# Mutating a minibinder against UniProt Q56419

The starting design was a 108-residue helical minibinder that laid its fourth and fifth helices against the target, the protein with UniProt accession Q56419. All structures and binding effects here were computed, not measured, and may be mistaken.

Target sequence: MEGRTLEEVQEEVFKRHGVLVPKKELEDLAKALEEAGLLLTEKVEARLKEEEEKLKRERPMRLAGLSYPEGEREARAFLEAFRASYPGEGEEARVLLMPHLEPSRVPEVYGAALAALEKTPPPERIYLVGVAHRPLKEKAAALPVPFQTPFGPALPDLPALQALDALLPFELFNTPLAFREEHSLELPLFFLKGRFPEARVLPLLVARRSPELGEALKVVLRDFPGLLVLAVDLSHVGPRFGDTPLTRTLAEEARRRDLGFLERLAEGEPEAALAFLGANPTRIDGVEVVASLLPLLRERKGKVLAHRLDLEAPTLSAVGAGTLVL

Starting binder: GDLIERLEELAEEVIRYLKEHGEEELAREIEEQIKDIIEALKSGDTESAIEILTELAETIARVLHRLGAPEELVQKVAWLIYDVARALGMSPEQIYEFAKRFARAIER

A model of the two together, with the target as the first chain:
């Protein structure tokens, strides 16, 4: 009964069914529905509070059996299959850019990330920076709890997270529910934990550009060395993203945009990479992450190992994914 | 109020673990240091409370590492110490250095 008066409801019932329902009966019904809605709201709120409290202790797997296998043995075979899908060799990464797109859609891009990890000395910790797909109370957030994986829990580097929180002008531990279904951390973490089972993790989300985060991370990384991972997808084009249907020309443009962006990052020129994208930051998933982390990306030269623009024929849309080492 | 309560929670968790593992003398020493922090706070001597907390935190970190404490306990203690440090009004620089010292003690 959105936006309708009781008189309008009464008239509609009479037109359709030939029955004039007294106004008092409609008022009683409206009151009962409002009371039922309040009870439902309270139940939903209590459930969300319960979920939030659970997330303060651990973050369970959400995509096991969907995006990757649930069992450890099968999960290791899955990793080896993905590595095999990329025939090239990796290079050592101090910074790794990798996707968070569904792994089966871009297997060689994840395989390239695995190849880079093979060349990378096992870090004490991994700074895993994803894209918040749910609102955060602040520009960025962390969830300092174990993230479950088929390879065991990925333990948080709590002292490094606390050091980071101390340097920020906002509370870093601010939105646990935003992590509940956040695939931009879970999907890359599967690959990272499989290769570095002893590394602790700083699971970070960026919702909006935060220069403060990049400056604080530069300080923290100096005292708490580790692997920095940008878990970001690239171009988003087509109707699924509020755009015109994908054409061959638009796909070629998206691919050129992705590669131009990655190549400028590989030259150690993150500001030039952002400027290259122009005024359309919503077209690349990872723009806010890169824009936040400029101090960590400047003057770091590297190599683009892989790229794919993954075509979604049913939706006439596409998503770009790449692997970059710096 | 909340500060003293959190200090008592820290004491309970660490002291219980230490006694269960035969470290009764160390448990007594830590209990006394926590009492000293509370006394300093009651007298308005925040500077002394911060100094004692800093030394206590490193001691707890090294002992939990030496005893092979479960990760769940190490994290709970790290949270309690961090919350106390913030409640004491330690500056961002003090908290940063505190976290760094705690991390180094836990790793050694």

On binder helix 4, Trp79 rested against target Pro144, Leu158 and Phe173, Tyr82 hydrogen-bonded to target Gln162 and Asp165, and Arg86 formed salt bridges with target Asp165 and Glu171. On helix 5, Tyr96 lay in a largely hydrophobic target patch, and Lys100 paired with target Asp223. Near the binder's end, Glu107 paired with target Arg125 but also sat close to the target's negatively charged Glu124. All mutations below were in the binder.

## 1. p.Trp79Val

Shrinking Trp79 to valine left predicted affinity about the same. The large ring's contacts with target Pro144, Leu158 and Phe173 gave way to glancing ones with Leu158 and Gln162, suggesting that it mattered less than its size implied. The starting design remained the current lead.

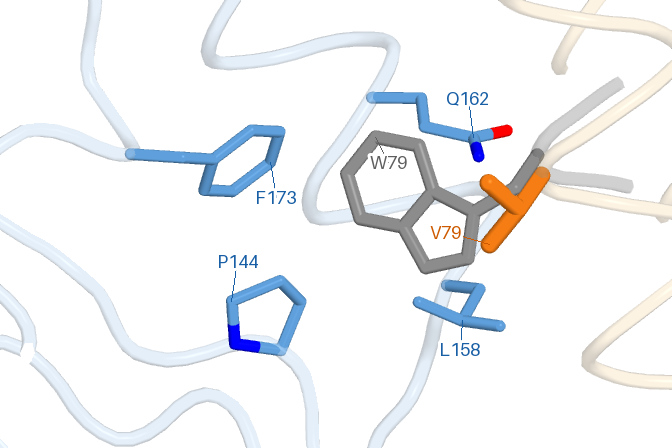
Binder p.Trp79Val is shown with target Pro144, Leu158, Gln162 and Phe173, with the old side chain gray, the new one orange and target residues blue. These views use one predicted model apiece and draw its polar contacts as dashes; the text goes by what most predictions agree on, which may be fewer bonds.

## 2. p.Ile95Phe and p.Phe98Ile

These helix 5 mutations slightly decreased predicted affinity and were dropped. Phe95 met target Ala166 just as isoleucine had, and neither residue at 98 had a steady target contact. Among other shifts, binder Tyr82 lost its hydrogen bond to the backbone of target Gln162, which may have contributed.

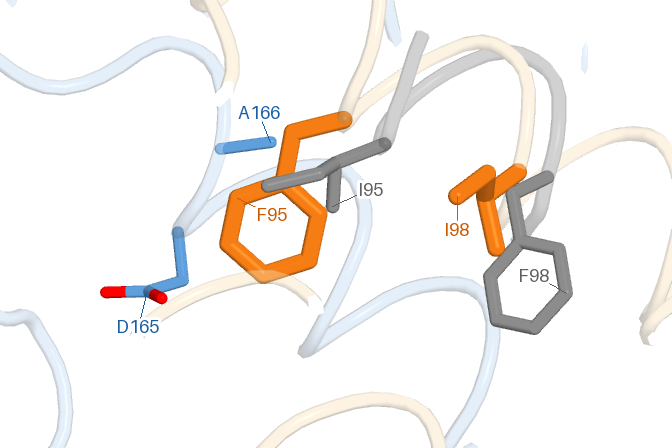
Binder p.Ile95Phe and p.Phe98Ile appear with target Asp165 and Ala166.

## 3. p.Phe98Met

Predicted affinity increased greatly with methionine at 98, and this variant became the current lead. Neither side chain touched the target consistently, so contacts did not explain the gain. Replacing a rigid ring with a flexible chain may have helped the binder's own helices settle.

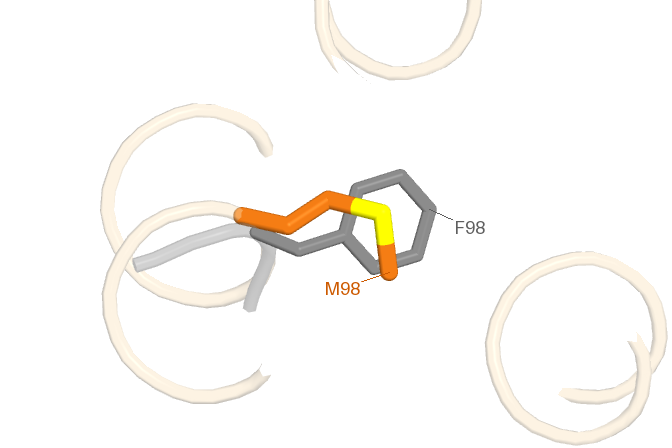
Binder p.Phe98Met is shown with no target residue close enough to draw.

## 4. p.Asp83Met and p.Met98Ile

Methionine at 83 in helix 4, together with isoleucine at 98, made no appreciable difference to predicted affinity, and the current lead stayed. Neither position engaged the target steadily, before or after. Isoleucine thus seemed an adequate substitute for Met98, unless the two mutations offset each other.

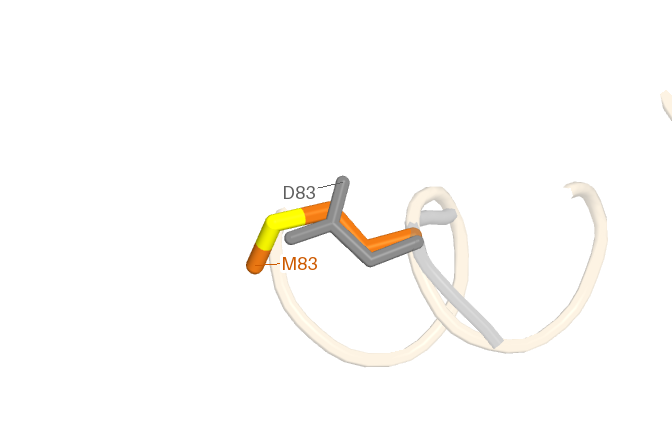
Binder p.Asp83Met appears without any nearby target residue.

## 5. p.Ala69Trp, p.Glu72Arg and p.Met98Ile

This combination sharply decreased predicted affinity and was discarded. None of the old or new residues held a target contact, leaving the cause unclear. Since Ile98 had been tolerated in variant 4, suspicion fell on the bulky tryptophan in the loop at 69, the charge reversal at 72 in helix 4, or both.

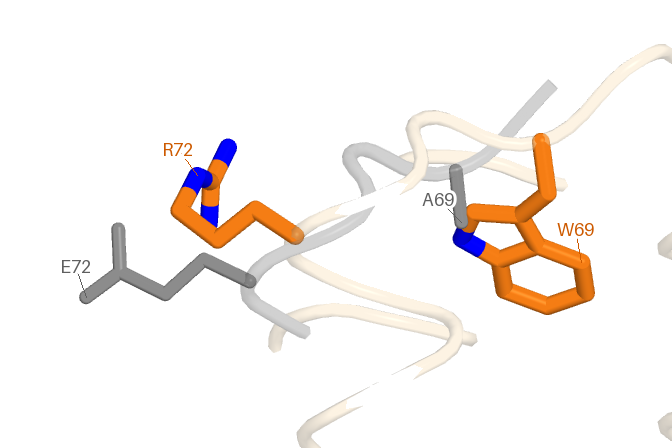
Binder p.Ala69Trp and p.Glu72Arg are shown with no target residue in range.

## 6. p.Ile95Tyr and p.Ala103Arg

Enlarging these helix 5 residues brought a large decrease in predicted affinity, so neither was kept. Tyr95 retained the contact with target Ala166 and added a hydrogen bond to target Gln162. Ala103 had fitted against target Pro159 and Phe224; arginine lost the proline, bonded with target Glu124 and the Asp223 backbone, and approached the like-charged target Arg125. Repulsion or crowding may have outweighed the new bonds, although neither mutation was tested alone.

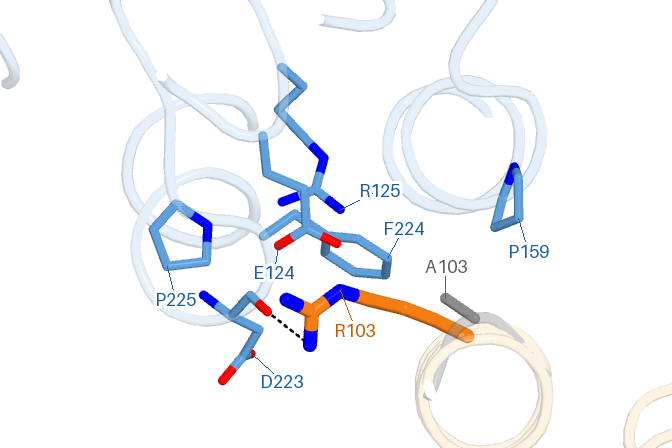
Binder p.Ala103Arg is shown among target Glu124, Arg125, Pro159, Asp223 and Phe224.

## 7. p.Met98Ile and p.Glu107Trp

With isoleucine at 98 and tryptophan at 107, predicted affinity increased, and both entered the current lead. Position 98 still had no steady target partner. Trp107 gave up the salt bridge to target Arg125 but removed the like-charge encounter with Glu124, hydrogen-bonded to target Asp157 and lay against target Pro159 and Arg200. A broad ring suits proline and arginine surfaces, making Trp107 the likelier contributor, though its effect was not isolated.

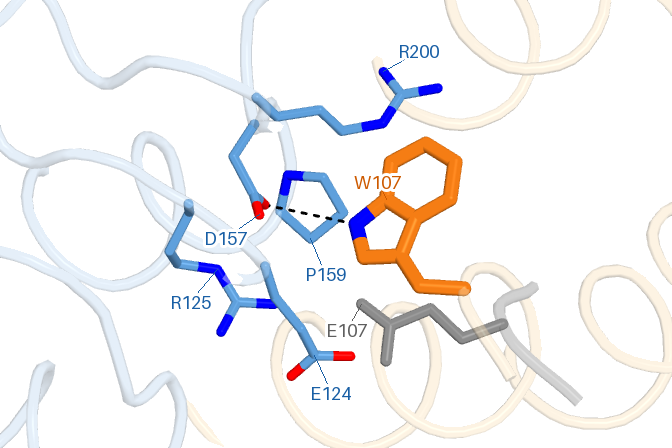
Binder p.Glu107Trp appears with target Glu124, Arg125, Asp157, Pro159 and Arg200.

## 8. p.Ile106Arg and p.Trp107Glu

A slight decrease in predicted affinity followed these mutations at the end of helix 5, and the current lead stood. Unlike isoleucine, Arg106 reached target Pro159, but it brought positive charge near target Arg200. Glu107 lost the tryptophan's contacts and again neighbored target Glu124. Either charge mismatch, or the missing ring, could have been responsible.

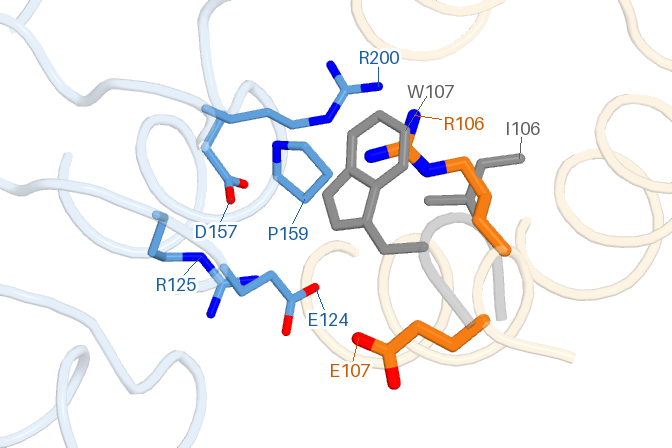
Binder p.Ile106Arg and p.Trp107Glu appear with target Glu124, Arg125, Asp157, Pro159 and Arg200.

## 9. p.Ile95Leu and p.Trp107Glu

Pairing the same reversion with leucine at 95 decreased predicted affinity, and the variant was set aside. Leu95 only grazed target Ala166, where isoleucine had rested. Glu107 traded the ring's contacts for salt bridges to target Arg125 and Arg200, while lying near target Glu124 and Asp157. On such a mixed surface, repulsion probably offset some of the attraction, and the looser fit at 95 may also have counted.

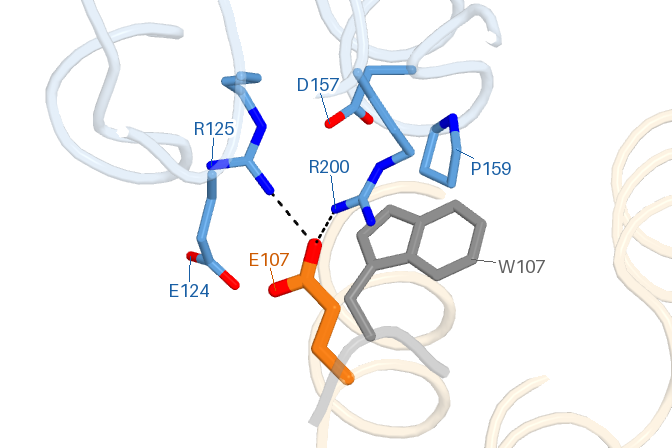
Binder p.Trp107Glu is shown among target Glu124, Arg125, Asp157, Pro159 and Arg200.

## 10. p.Ala78Ser, p.Glu93Arg and p.Ala103Ser

Together these increased predicted affinity, and all three were carried forward. In helix 4, Ser78 stayed against target Leu158 and hydrogen-bonded to target Gln162, which alanine had bonded through its backbone. In helix 5, Ser103 preserved the contacts with target Pro159 and Phe224, while position 93 had no steady partner with either charge. The added hydroxyl at 78 offered a plausible explanation, but the credit could not be divided.

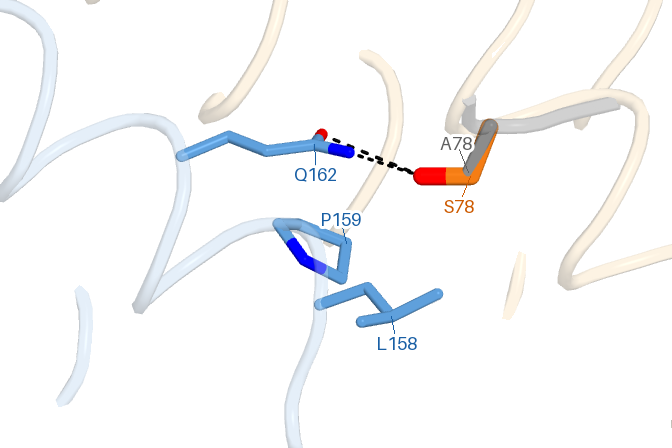
Binder p.Ala78Ser appears beside target Leu158, Pro159 and Gln162.

## 11. p.Gln75Met and p.Ile81Val

Predicted affinity held roughly level with this helix 4 pair, which was not adopted. Met75 kept glutamine's contact with target Leu158 and added target Pro146 and Pro156; position 81 stayed out of the interface. Elsewhere, binder Glu71 lost a salt bridge to target Arg200, perhaps offsetting the wider hydrophobic contact.

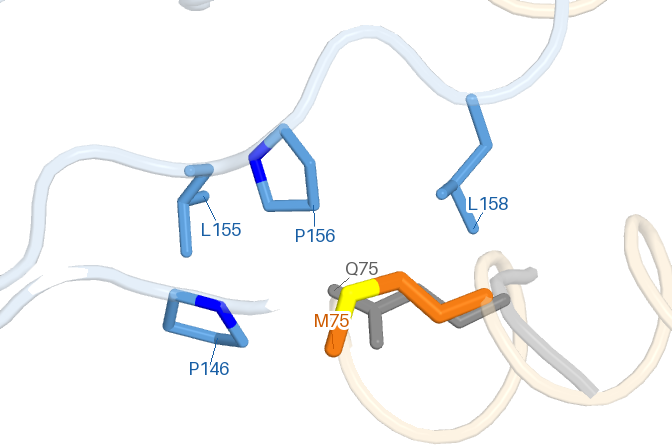
Binder p.Gln75Met is shown with target Pro146, Leu155, Pro156 and Leu158.

## 12. p.Tyr82Thr and p.Ala99Val

Predicted affinity decreased steeply with these mutations, and both were rejected. The binder could not be placed reliably, so its new contacts were unknown. Threonine was probably too short to reproduce tyrosine's hydrogen bonds to target Gln162 and Asp165, and branched valine may have crowded target Pro159 and Ala163, where Ala99 had fitted. Either could have disrupted the interface.

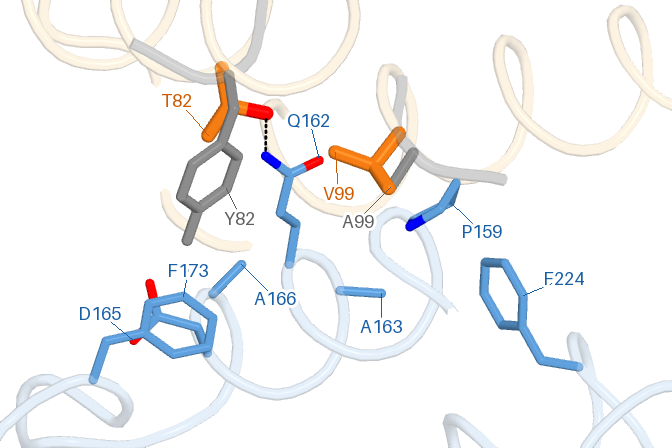
Binder p.Tyr82Thr and p.Ala99Val appear with target residues including Pro159, Gln162, Ala163 and Asp165.

## 13. p.Gln75Met and p.Ala99Ser

This variant roughly matched the current lead in predicted affinity and did not replace it. Met75 again added target Pro146 and Pro156 to its Leu158 contact, and Ser99 kept alanine's place against target Pro159 and Ala163. A small polar residue therefore seemed acceptable at 99.

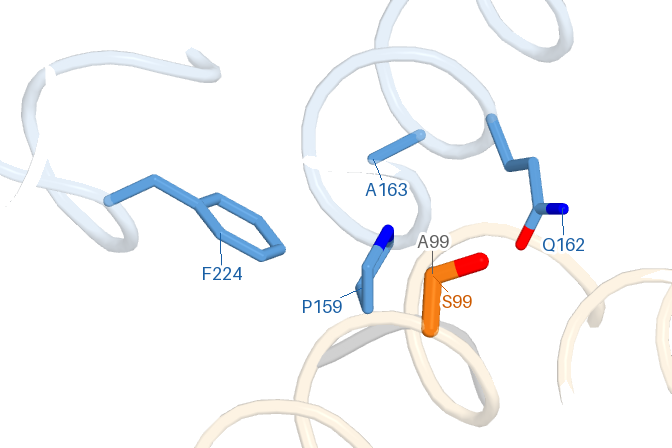
Binder p.Ala99Ser is shown with target Pro159, Gln162, Ala163 and Phe224.

## 14. p.Val84Ile and p.Arg93Lys

These conservative swaps in helices 4 and 5 left predicted affinity essentially unchanged and were not retained. Neither position had a lasting target contact in either form, and each kept its chemical character.

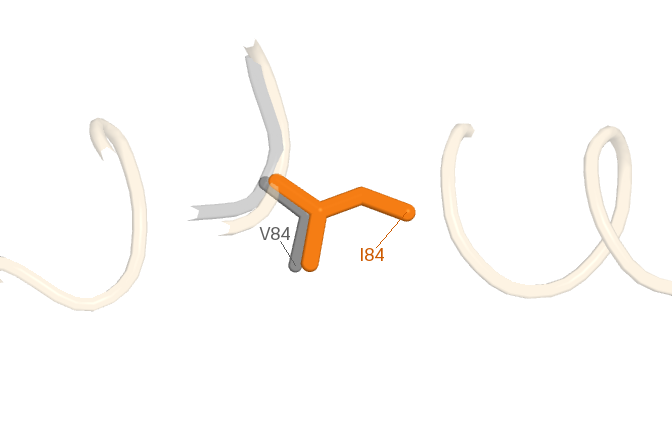
Binder p.Val84Ile appears with no target residue near enough to show.

## The final design and what the target wants

Variant 10 was the best overall, with far higher predicted affinity than the start and a confidently modelled interface. It carried p.Ala78Ser, p.Glu93Arg, p.Phe98Ile, p.Ala103Ser and p.Glu107Trp.

Final binder: GDLIERLEELAEEVIRYLKEHGEEELAREIEEQIKDIIEALKSGDTESAIEILTELAETIARVLHRLGAPEELVQKVSWLIYDVARALGMSPRQIYEIAKRFSRAIWR

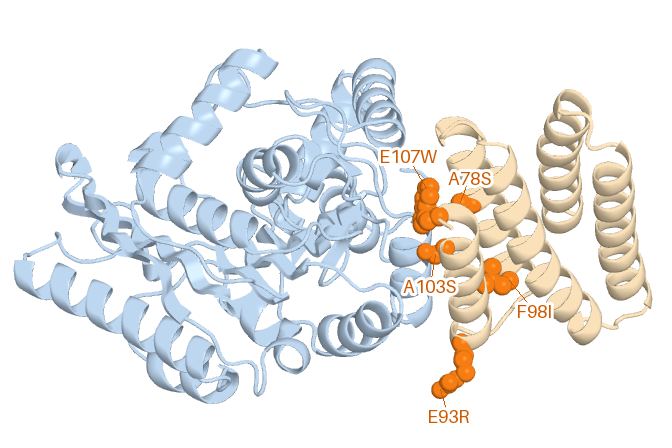
The final complex shows the target in pale blue and the binder in pale orange, with side chains that differ from the start as orange spheres.

The predictions favored a binder whose helix 4 offered Tyr82 to target Gln162 and Asp165, with a small residue at 78 beside target Leu158. On helix 5, Tyr96 covered target Ala163, Leu167, Val219, Val220 and Phe224. Salt bridges linked binder Glu71 to target Arg200, Arg86 to target Glu171, and Lys100 and Arg104 to target Asp223, although neither these binder residues nor Tyr96 were varied. Larger hydrophobic contacts at binder 75 and 79 brought no clear predicted benefit.

The modelling also favored isoleucine at binder 95, alanine or serine at 99 and 103, and uncharged tryptophan at 107. Away from the contact surface, it preferred methionine, and apparently isoleucine, to phenylalanine at 98. On the evidence of combined mutations, it argued against shortening Tyr82, adding bulk at 95, 99 or 103, pairing Trp69 with Arg72, and placing charges among the mixed charges of target Glu124, Arg125, Asp157 and Arg200.